The target was MraZ, a transcriptional regulator from Variovorax. Its binding site consisted largely of β-strands that offered backbone hydrogen bonds and nonpolar side chains, bordered by glycine-rich loops and a few charged residues.

The target sequence, which may cover only one domain, was: MPTRHRDVLSATAGGQLTITKHPHGCLMVFPRPEWEKFRERIAALPMSAQWWKRVFLGNAMDVDMDGTGRVLISPELRAAAGITRDALLLGMGNHFELWDKATYDAKEAEATQGEMPDVFQDFSF

The starting design was a 66-residue minibinder: MPEPVFVNLIPVNLVFDGKTYIVKRAGQRVVKPDPDTDYDYADVYLEAIDEDGNDVIKKLQLLFER

Structure prediction before any mutation:
């Protein structure tokens, strides 16, 4: 793929995103300004949160949206989210979640079908 | 298969061409093969508010390398 064209300076014309894995099986898709805030908060966590730092920061990929709104999802990220036939995009205020629709539906059904877990007693959604 | 409905979002700011849009709804889309490439794709339509306060539609195309 040619990389020597004058268009290099306009490569960010669409928007800058960072995509990382979420432990619930979706992808987190951050606009760059929100990613920078999130990254700073995660990086400041103590060693007791080391695994979560690895998940969020170590799997993060910078992905620029091109001027026509195209976003490349790597095979690794697609496989991590299990995206097959239908994609679901949710907004969470400072980022999107990108789900395989069938996976989301199954997890939603499990979460609403079973007994409410103790996490509501200690909730920090 | 029925078309996905638009889902209201907790709004997210997104930049297109150096302009900020407040994305308030998104539509789900089917992942389709592109026979001319090694990608599958999904077109997600975003209902957003531009910097002038006007409602606009932006398209986000997710490309999935096989």
């Amino acid at each position: 793929m040619p990389t020597r064209h004058r268009d290099v300076l306009s490569a960010t014309a669409g928007g800058q995103l960072t995509i990382t894995k979420h432990p619930h099986g979706c992808l987190m898709v951050f606009p760059r300004p929100e990613w920078e805030k999130f990254r700073e908060r995660i990086a400041a966590l103590p060693m007791s949160a080391q695994w979560w730092k690895r998940v969020f920061l170590g799997n993060a990929m910078d992905v620029d949206m091109d001027g026509t709104g195209r976003v490349l999802i790597s095979p690794e990220l697609r496989a991590a989210a299990g995206i097959t036939r239908d994609a679901l995009l949710l907004g969470m205020g400072n980022h999107f979640e990108l789900w395989d629709k069938a996976t989301y539906d199954a997890k939603e059904a499990e979460a609403t079908q079973g007994e409410m877990p103790d996490v509501f007693q200690d909730f920090s959604f | 298969m029925p078309e996905p409905v638009f889902v209201n979002l907790i709004p997210v700011n997104l930049v297109f061409d150096g302009k900020t849009y407040i994305v308030k709804r998104a539509g789900q889309r089917v992942v389709k093969p592109d026979p001319d490439t090694d990608y599958d794709y999904a077109d997600v339509y975003l209902e957003a508010i531009d910097e002038d306060g006007n409602d606009v539609i932006k398209k986000l195309q997710l490309l999935f390398e096989r």

All structures were modelled, so every effect on binding is a prediction rather than a measurement.

Initially, binder strand 5 paired with the target backbone at G69, V71 and I73, strand 3 paired with target A87, and strand 2 lay across target M65 and F96. Each variant was built on, and compared with, the working design, meaning the best up to that point. Swaps always refer to the binder.

The variant combining V12F, Y39A, L63Y and F64V was a far poorer predicted binder. V12 in strand 2 had nestled among target P31, G91, G93, H95 and F96, Y39 and L63 had shared target L72, and F64 had met target I73, R78 and I83. No reliable pose emerged. Crowding at 12 and lost packing at 64 were plausible causes, but the swaps could not be separated.

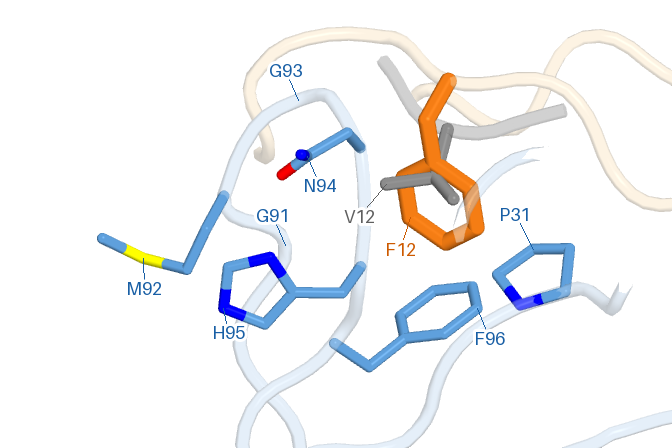
V12F overlaid on the earlier pose near target P31, G93 and F96, with the old side chain gray, the new one orange and target residues blue. Throughout, dashed lines are the polar contacts of just the one model drawn; the text counts only contacts that most of the models share.

F64S alone came out far behind in the prediction, again without a dependable pose. A small polar serine in strand 5 presumably could not replace the ring's packing against target I73, I83 and the aliphatic stem of R78.

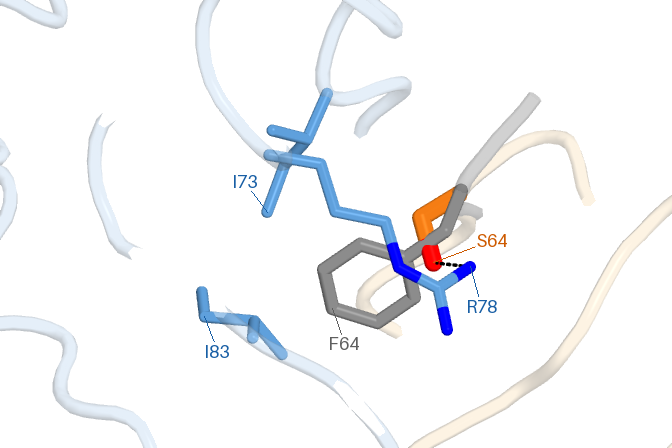
F64S beside target I73, R78 and I83.

Together, V12F, N13D, L62G and L63P were predicted to be severely damaging, and the binder could not be placed with confidence. N13 had only grazed target P31, but L62 had rested on target L98, and L63 had paired with the backbone of target V71 and I73. Glycine lacks a side chain and proline an amide hydrogen, so strand 5 may have been disrupted, in addition to any crowding at 12.

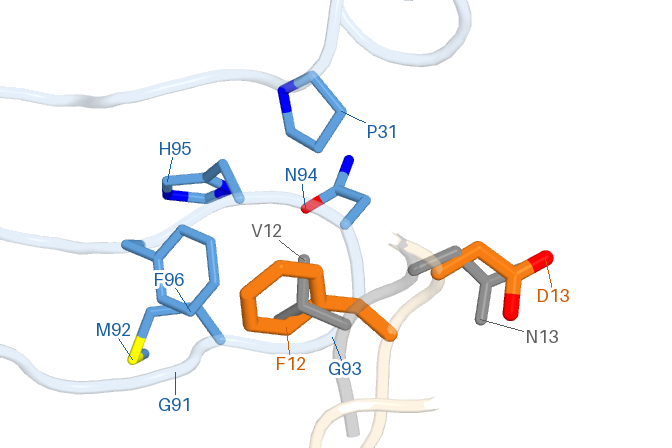
V12F and N13D overlaid on the earlier pose near target P31, H95 and F96.

E65M was predicted to be tolerated. Both side chains lay against target P75 at the end of strand 5, suggesting that this contact needed no charge. E65 was retained.

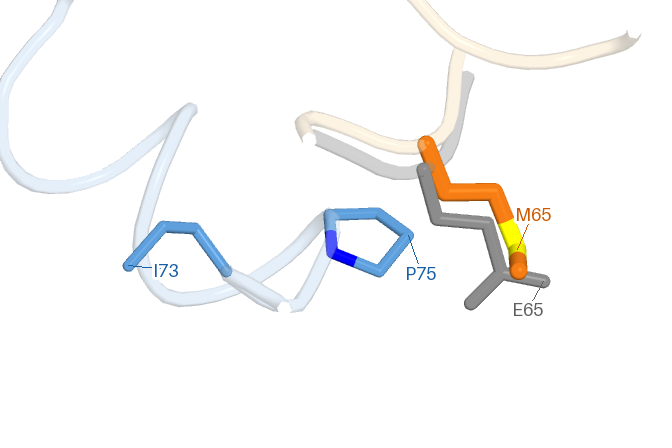
E65M beside target I73 and P75.

V15L left the prediction essentially unchanged and was not adopted. This strand 2 valine had brushed target G14, G15 and M65. With leucine the position formed a backbone hydrogen bond to target G15, without evident benefit.

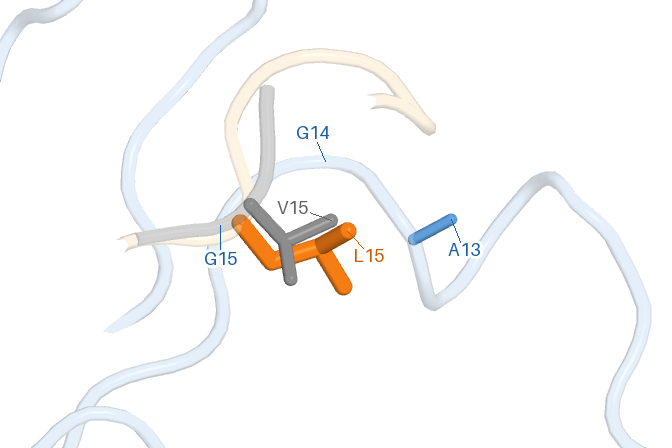
V15L near target A13, G14 and G15.

The R29F variant outperformed the start in silico and became the working design. Arginine in strand 3 had contributed a backbone hydrogen bond to target A87. Phenylalanine kept that bond and also packed against target A87, L88, L89 and L98. Covering this nonpolar patch with a ring apparently outweighed the loss of packing between binder V31 and target D86, and between binder D40 and target R78.

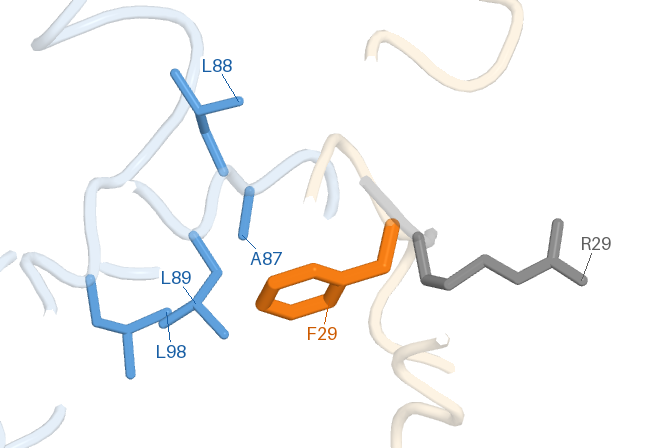
R29F with target A87, L88, L89 and L98.

Adding L9S, F16I, Q28M and L60I gave a better predicted binder, and all four swaps were carried forward. In the working design, loop residue L9 had only skimmed target G91, whereas serine packed against it and hydrogen-bonded to its backbone. I16 and I60 kept target M65 while releasing target G69 and V71, respectively, and M28 stayed on target K101. Binder V7 gained target L88, while V44 drew back from target L89. The serine bond was a plausible source of the gain, although it was not tested alone.

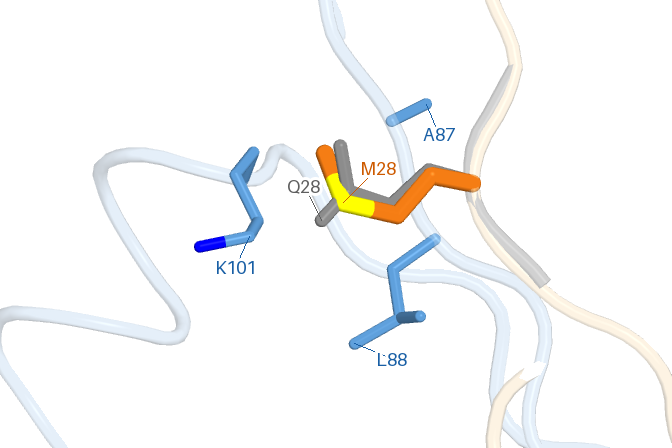
Q28M near target A87, L88 and K101.

The variant with S9M, V15S, M28F and F29H was less likely to bind, by the model. M9 traded the serine hydrogen bond for added packing on target L90 and F96, and the more polar H29 kept only its backbone bond to target A87. Either loss may have outweighed the new backbone bond from S15 to target G15 and the contact of F28 with target L88.

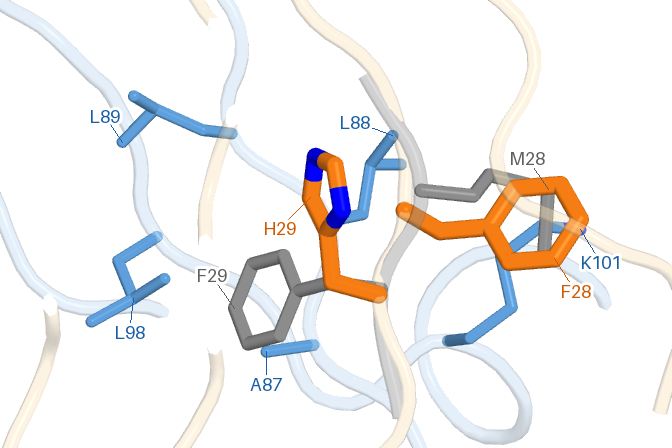
F29H and M28F with target A87, L88, L98 and K101.

V7L, A26L, V30H and I60Q together came out behind in the prediction. In strand 3, L26 reached beyond target L89 to L90 and F96, and H30 exchanged packing on target R85 for a hydrogen bond to D86. However, L7 in strand 1 largely lost its hold on target L88 and L90, and Q60 set a polar amide against target M65, either of which could have offset those gains.

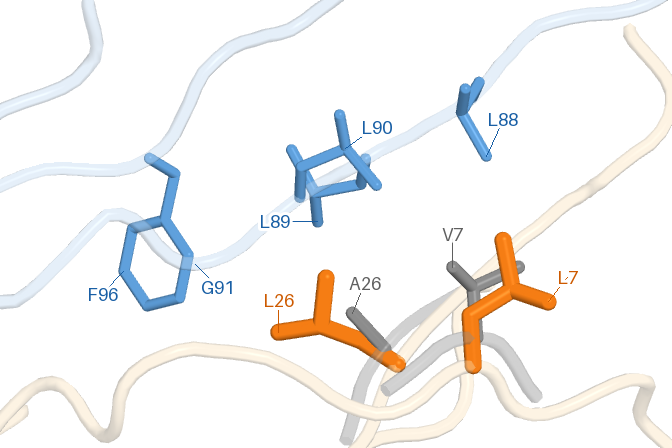
A26L and V7L near target L88, L89, L90 and F96.

A variant carrying N8F, L14E, D17R and E65D underperformed in silico. E14 in strand 2 lost target M65 and left a carboxylate against target F96, a likely penalty on a nonpolar surface. Among the accompanying swaps, F8 made no lasting contact, R17 hydrogen-bonded to the backbone of target T68, and D65 remained on target P75.

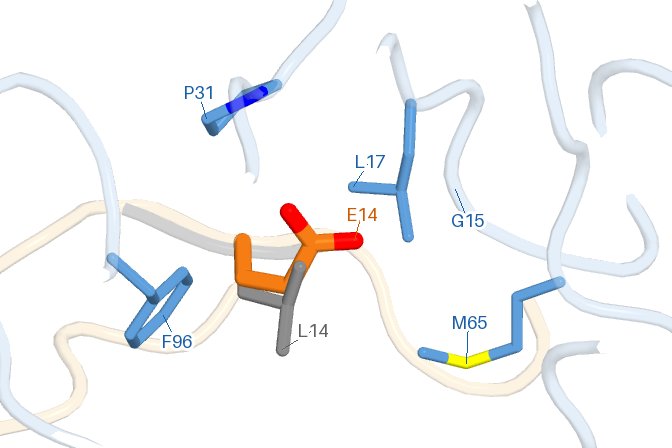
L14E with target L17, M65 and F96.

K32E was neutral in the prediction and was not kept. Neither side chain at this loop position engaged the target steadily, which probably explained why reversing the charge mattered so little.

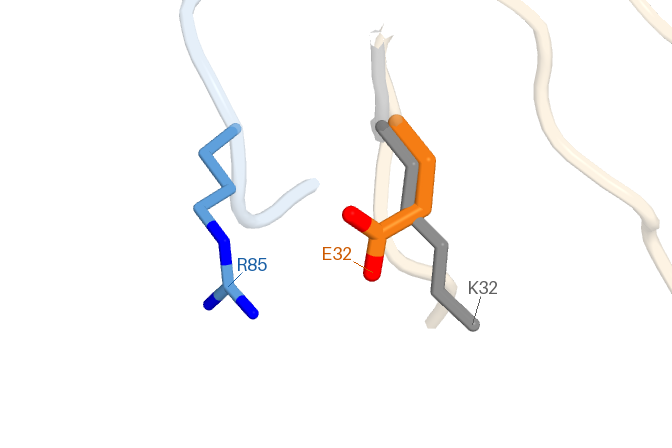
K32E near target R85.

S9D, I10V, L46F and I60F produced a far poorer predicted binder. D9 and V10 both lost their hydrogen bonds to the backbone of target G91, and V10 also lost target M92. Aspartate cannot donate a side-chain hydrogen bond as serine does, so the loop may have been less well secured. F46 had no stable contact, while F60 added target L89 and binder L14 lost target M65, leaving crowding as another possible cause.

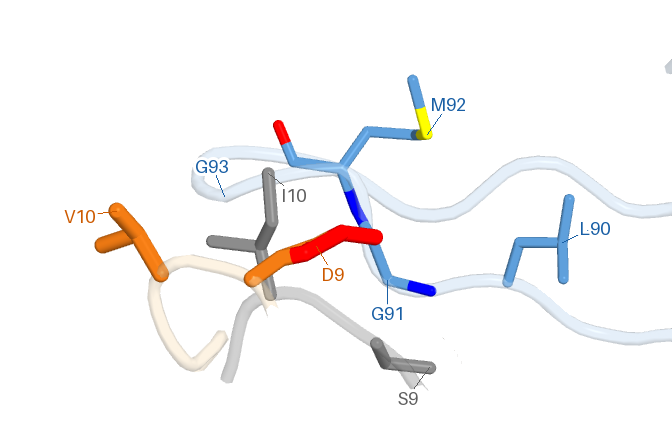
I10V and S9D with target G91, M92 and G93.

V44M was predicted to be damaging. Valine in strand 4 had scarcely reached target L89, whereas methionine packed against it, so the contacts did not explain the result. Valine's preference for β-strands may have mattered.

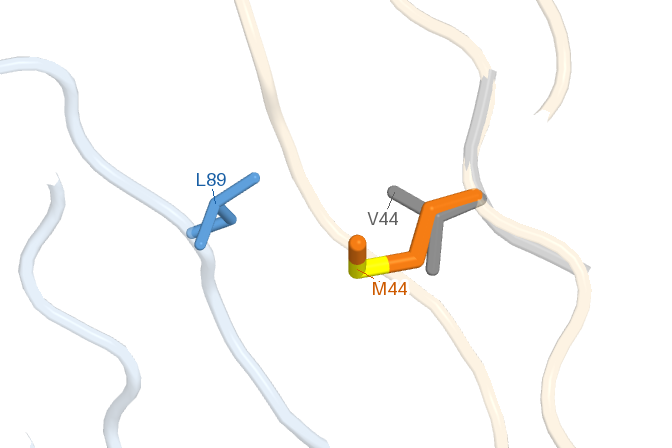
V44M beside target L89.

M28V came out level with the working design, which kept M28. Valine maintained the contact with target K101, implying that this strand 3 position did not require methionine's length.

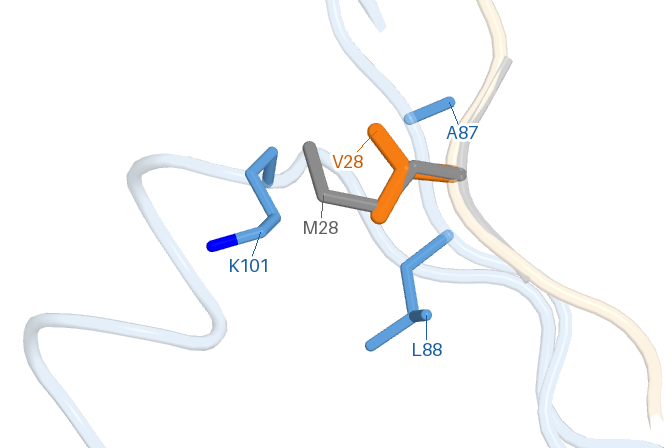
M28V near target A87, L88 and K101.

With N8I, the design was less likely to bind, by the model. The loop asparagine had made only a glancing contact with target L90, and isoleucine made no steady one. So small a difference hardly accounted for the outcome, and an effect on loop shape remained conjecture.

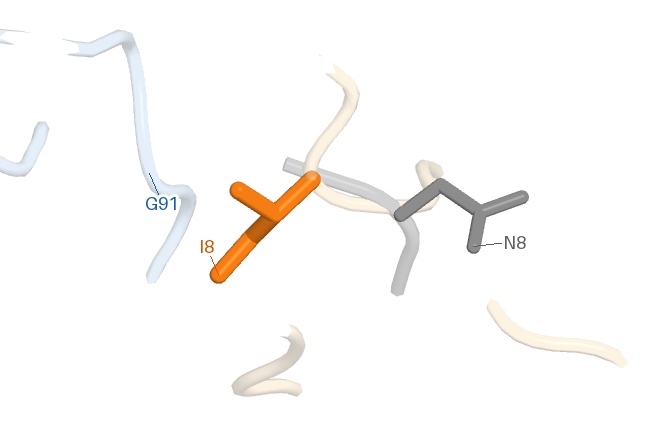
N8I near target G91, with the old binder overlaid on the new pose.

The combination of L14M, M28Q, K58A and K59M fell behind in the prediction. M14 retained target F96 but exchanged target M65 for L17, Q28 stayed on target K101, and positions 58 and 59 had no steady contact before or after. As with L14E, losing the bridge between M65 and F96 may have contributed, though neither swap was isolated.

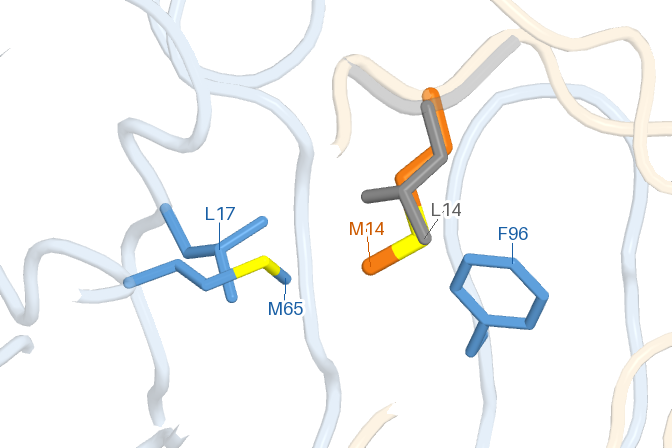
L14M with target L17, M65 and F96.

L62M was predicted to be tolerated but was not carried forward. Methionine in strand 5 kept target L98 and exchanged target V71 for L89, while binder F29 lost target L88. The nonpolar packing seemed to have been redistributed without net gain.

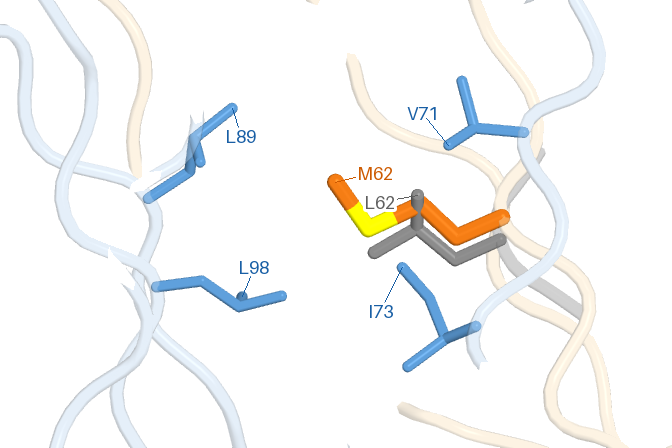
L62M among target V71, I73, L89 and L98.

M1G came out ahead in the prediction and entered the working design. Neither residue at the binder's N-terminus touched the target consistently, so the interface offered no explanation.

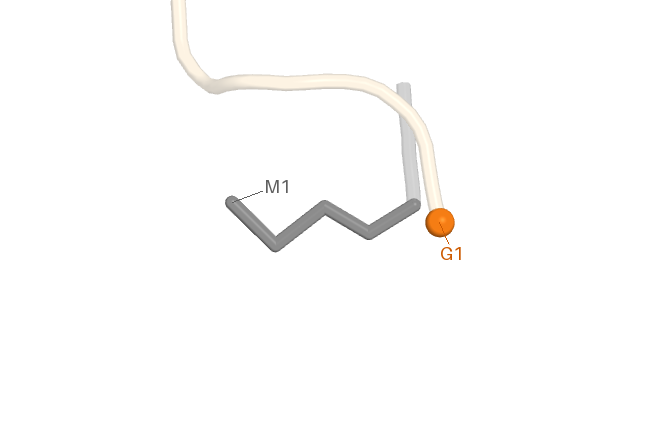
M1G, with no target residue close enough to be drawn.

The variant bearing G27M, V44L, Q61T and L62I underperformed in silico. M27 and T61 preserved their backbone pairing with the target, and L44 remained marginal to target L89. The β-branched I62 shifted from target V71 and L98 to I73, while binder V7, L14 and A26 lost target L88, F96 and L89, respectively. This suggested a broad loosening that could not be assigned to one swap.

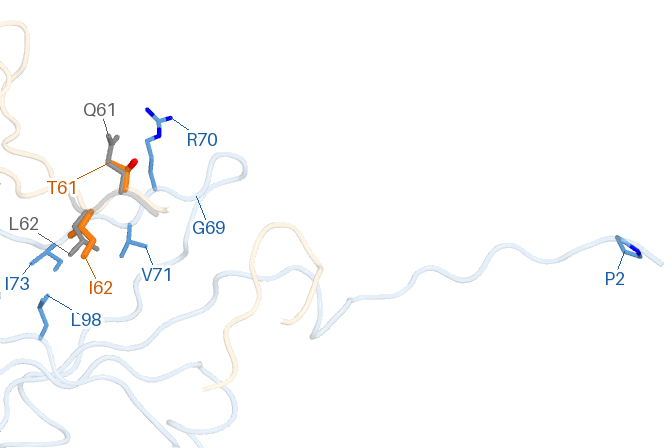
Q61T and L62I with target G69, R70, V71, I73 and L98.

The best design overall carried M1G, L9S, F16I, Q28M, R29F and L60I. It was a far better predicted binder than the start, with a confidently modelled interface.

Its sequence was: GPEPVFVNSIPVNLVIDGKTYIVKRAGMFVVKPDPDTDYDYADVYLEAIDEDGNDVIKKIQLLFER

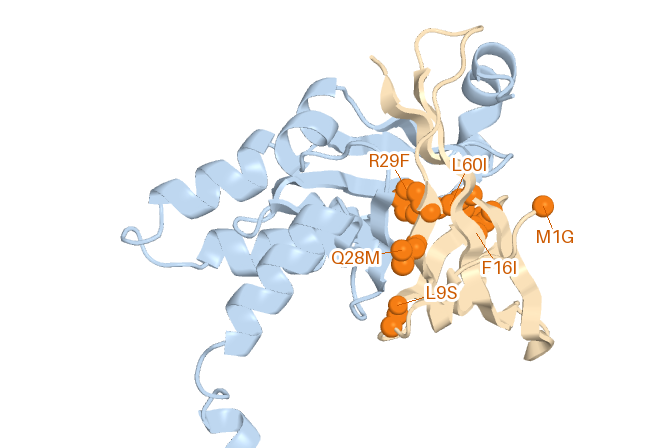
The final complex, with the target pale blue, the binder pale orange and side chains that differ from the start as orange spheres.

Overall, the predictions favored a binder that paired its backbone with target G69, V71 and I73 through positions 61 and 63, and with target R85, A87 and L89 through 31, 29 and 27, while covering the nearby nonpolar surface. Single swaps gave the firmest support to phenylalanine at 29, against target L88 and L98, and at 64, against target I73 and I83. Grouped swaps pointed more tentatively to a small hydrogen-bond donor at 9 and isoleucine at 10 along target G91 to G93, a compact valine at 12, and aliphatic residues at 14, 16 and 60 around target M65. Position 62 accepted leucine or methionine, and 15, 28, 32 and 65 each tolerated a swap. The predictions disfavored serine at 64, methionine at 44 and isoleucine at 8 and, with less certain attribution, bulk at 12, negative charge at 9 or 14, and glycine or proline within strand 5.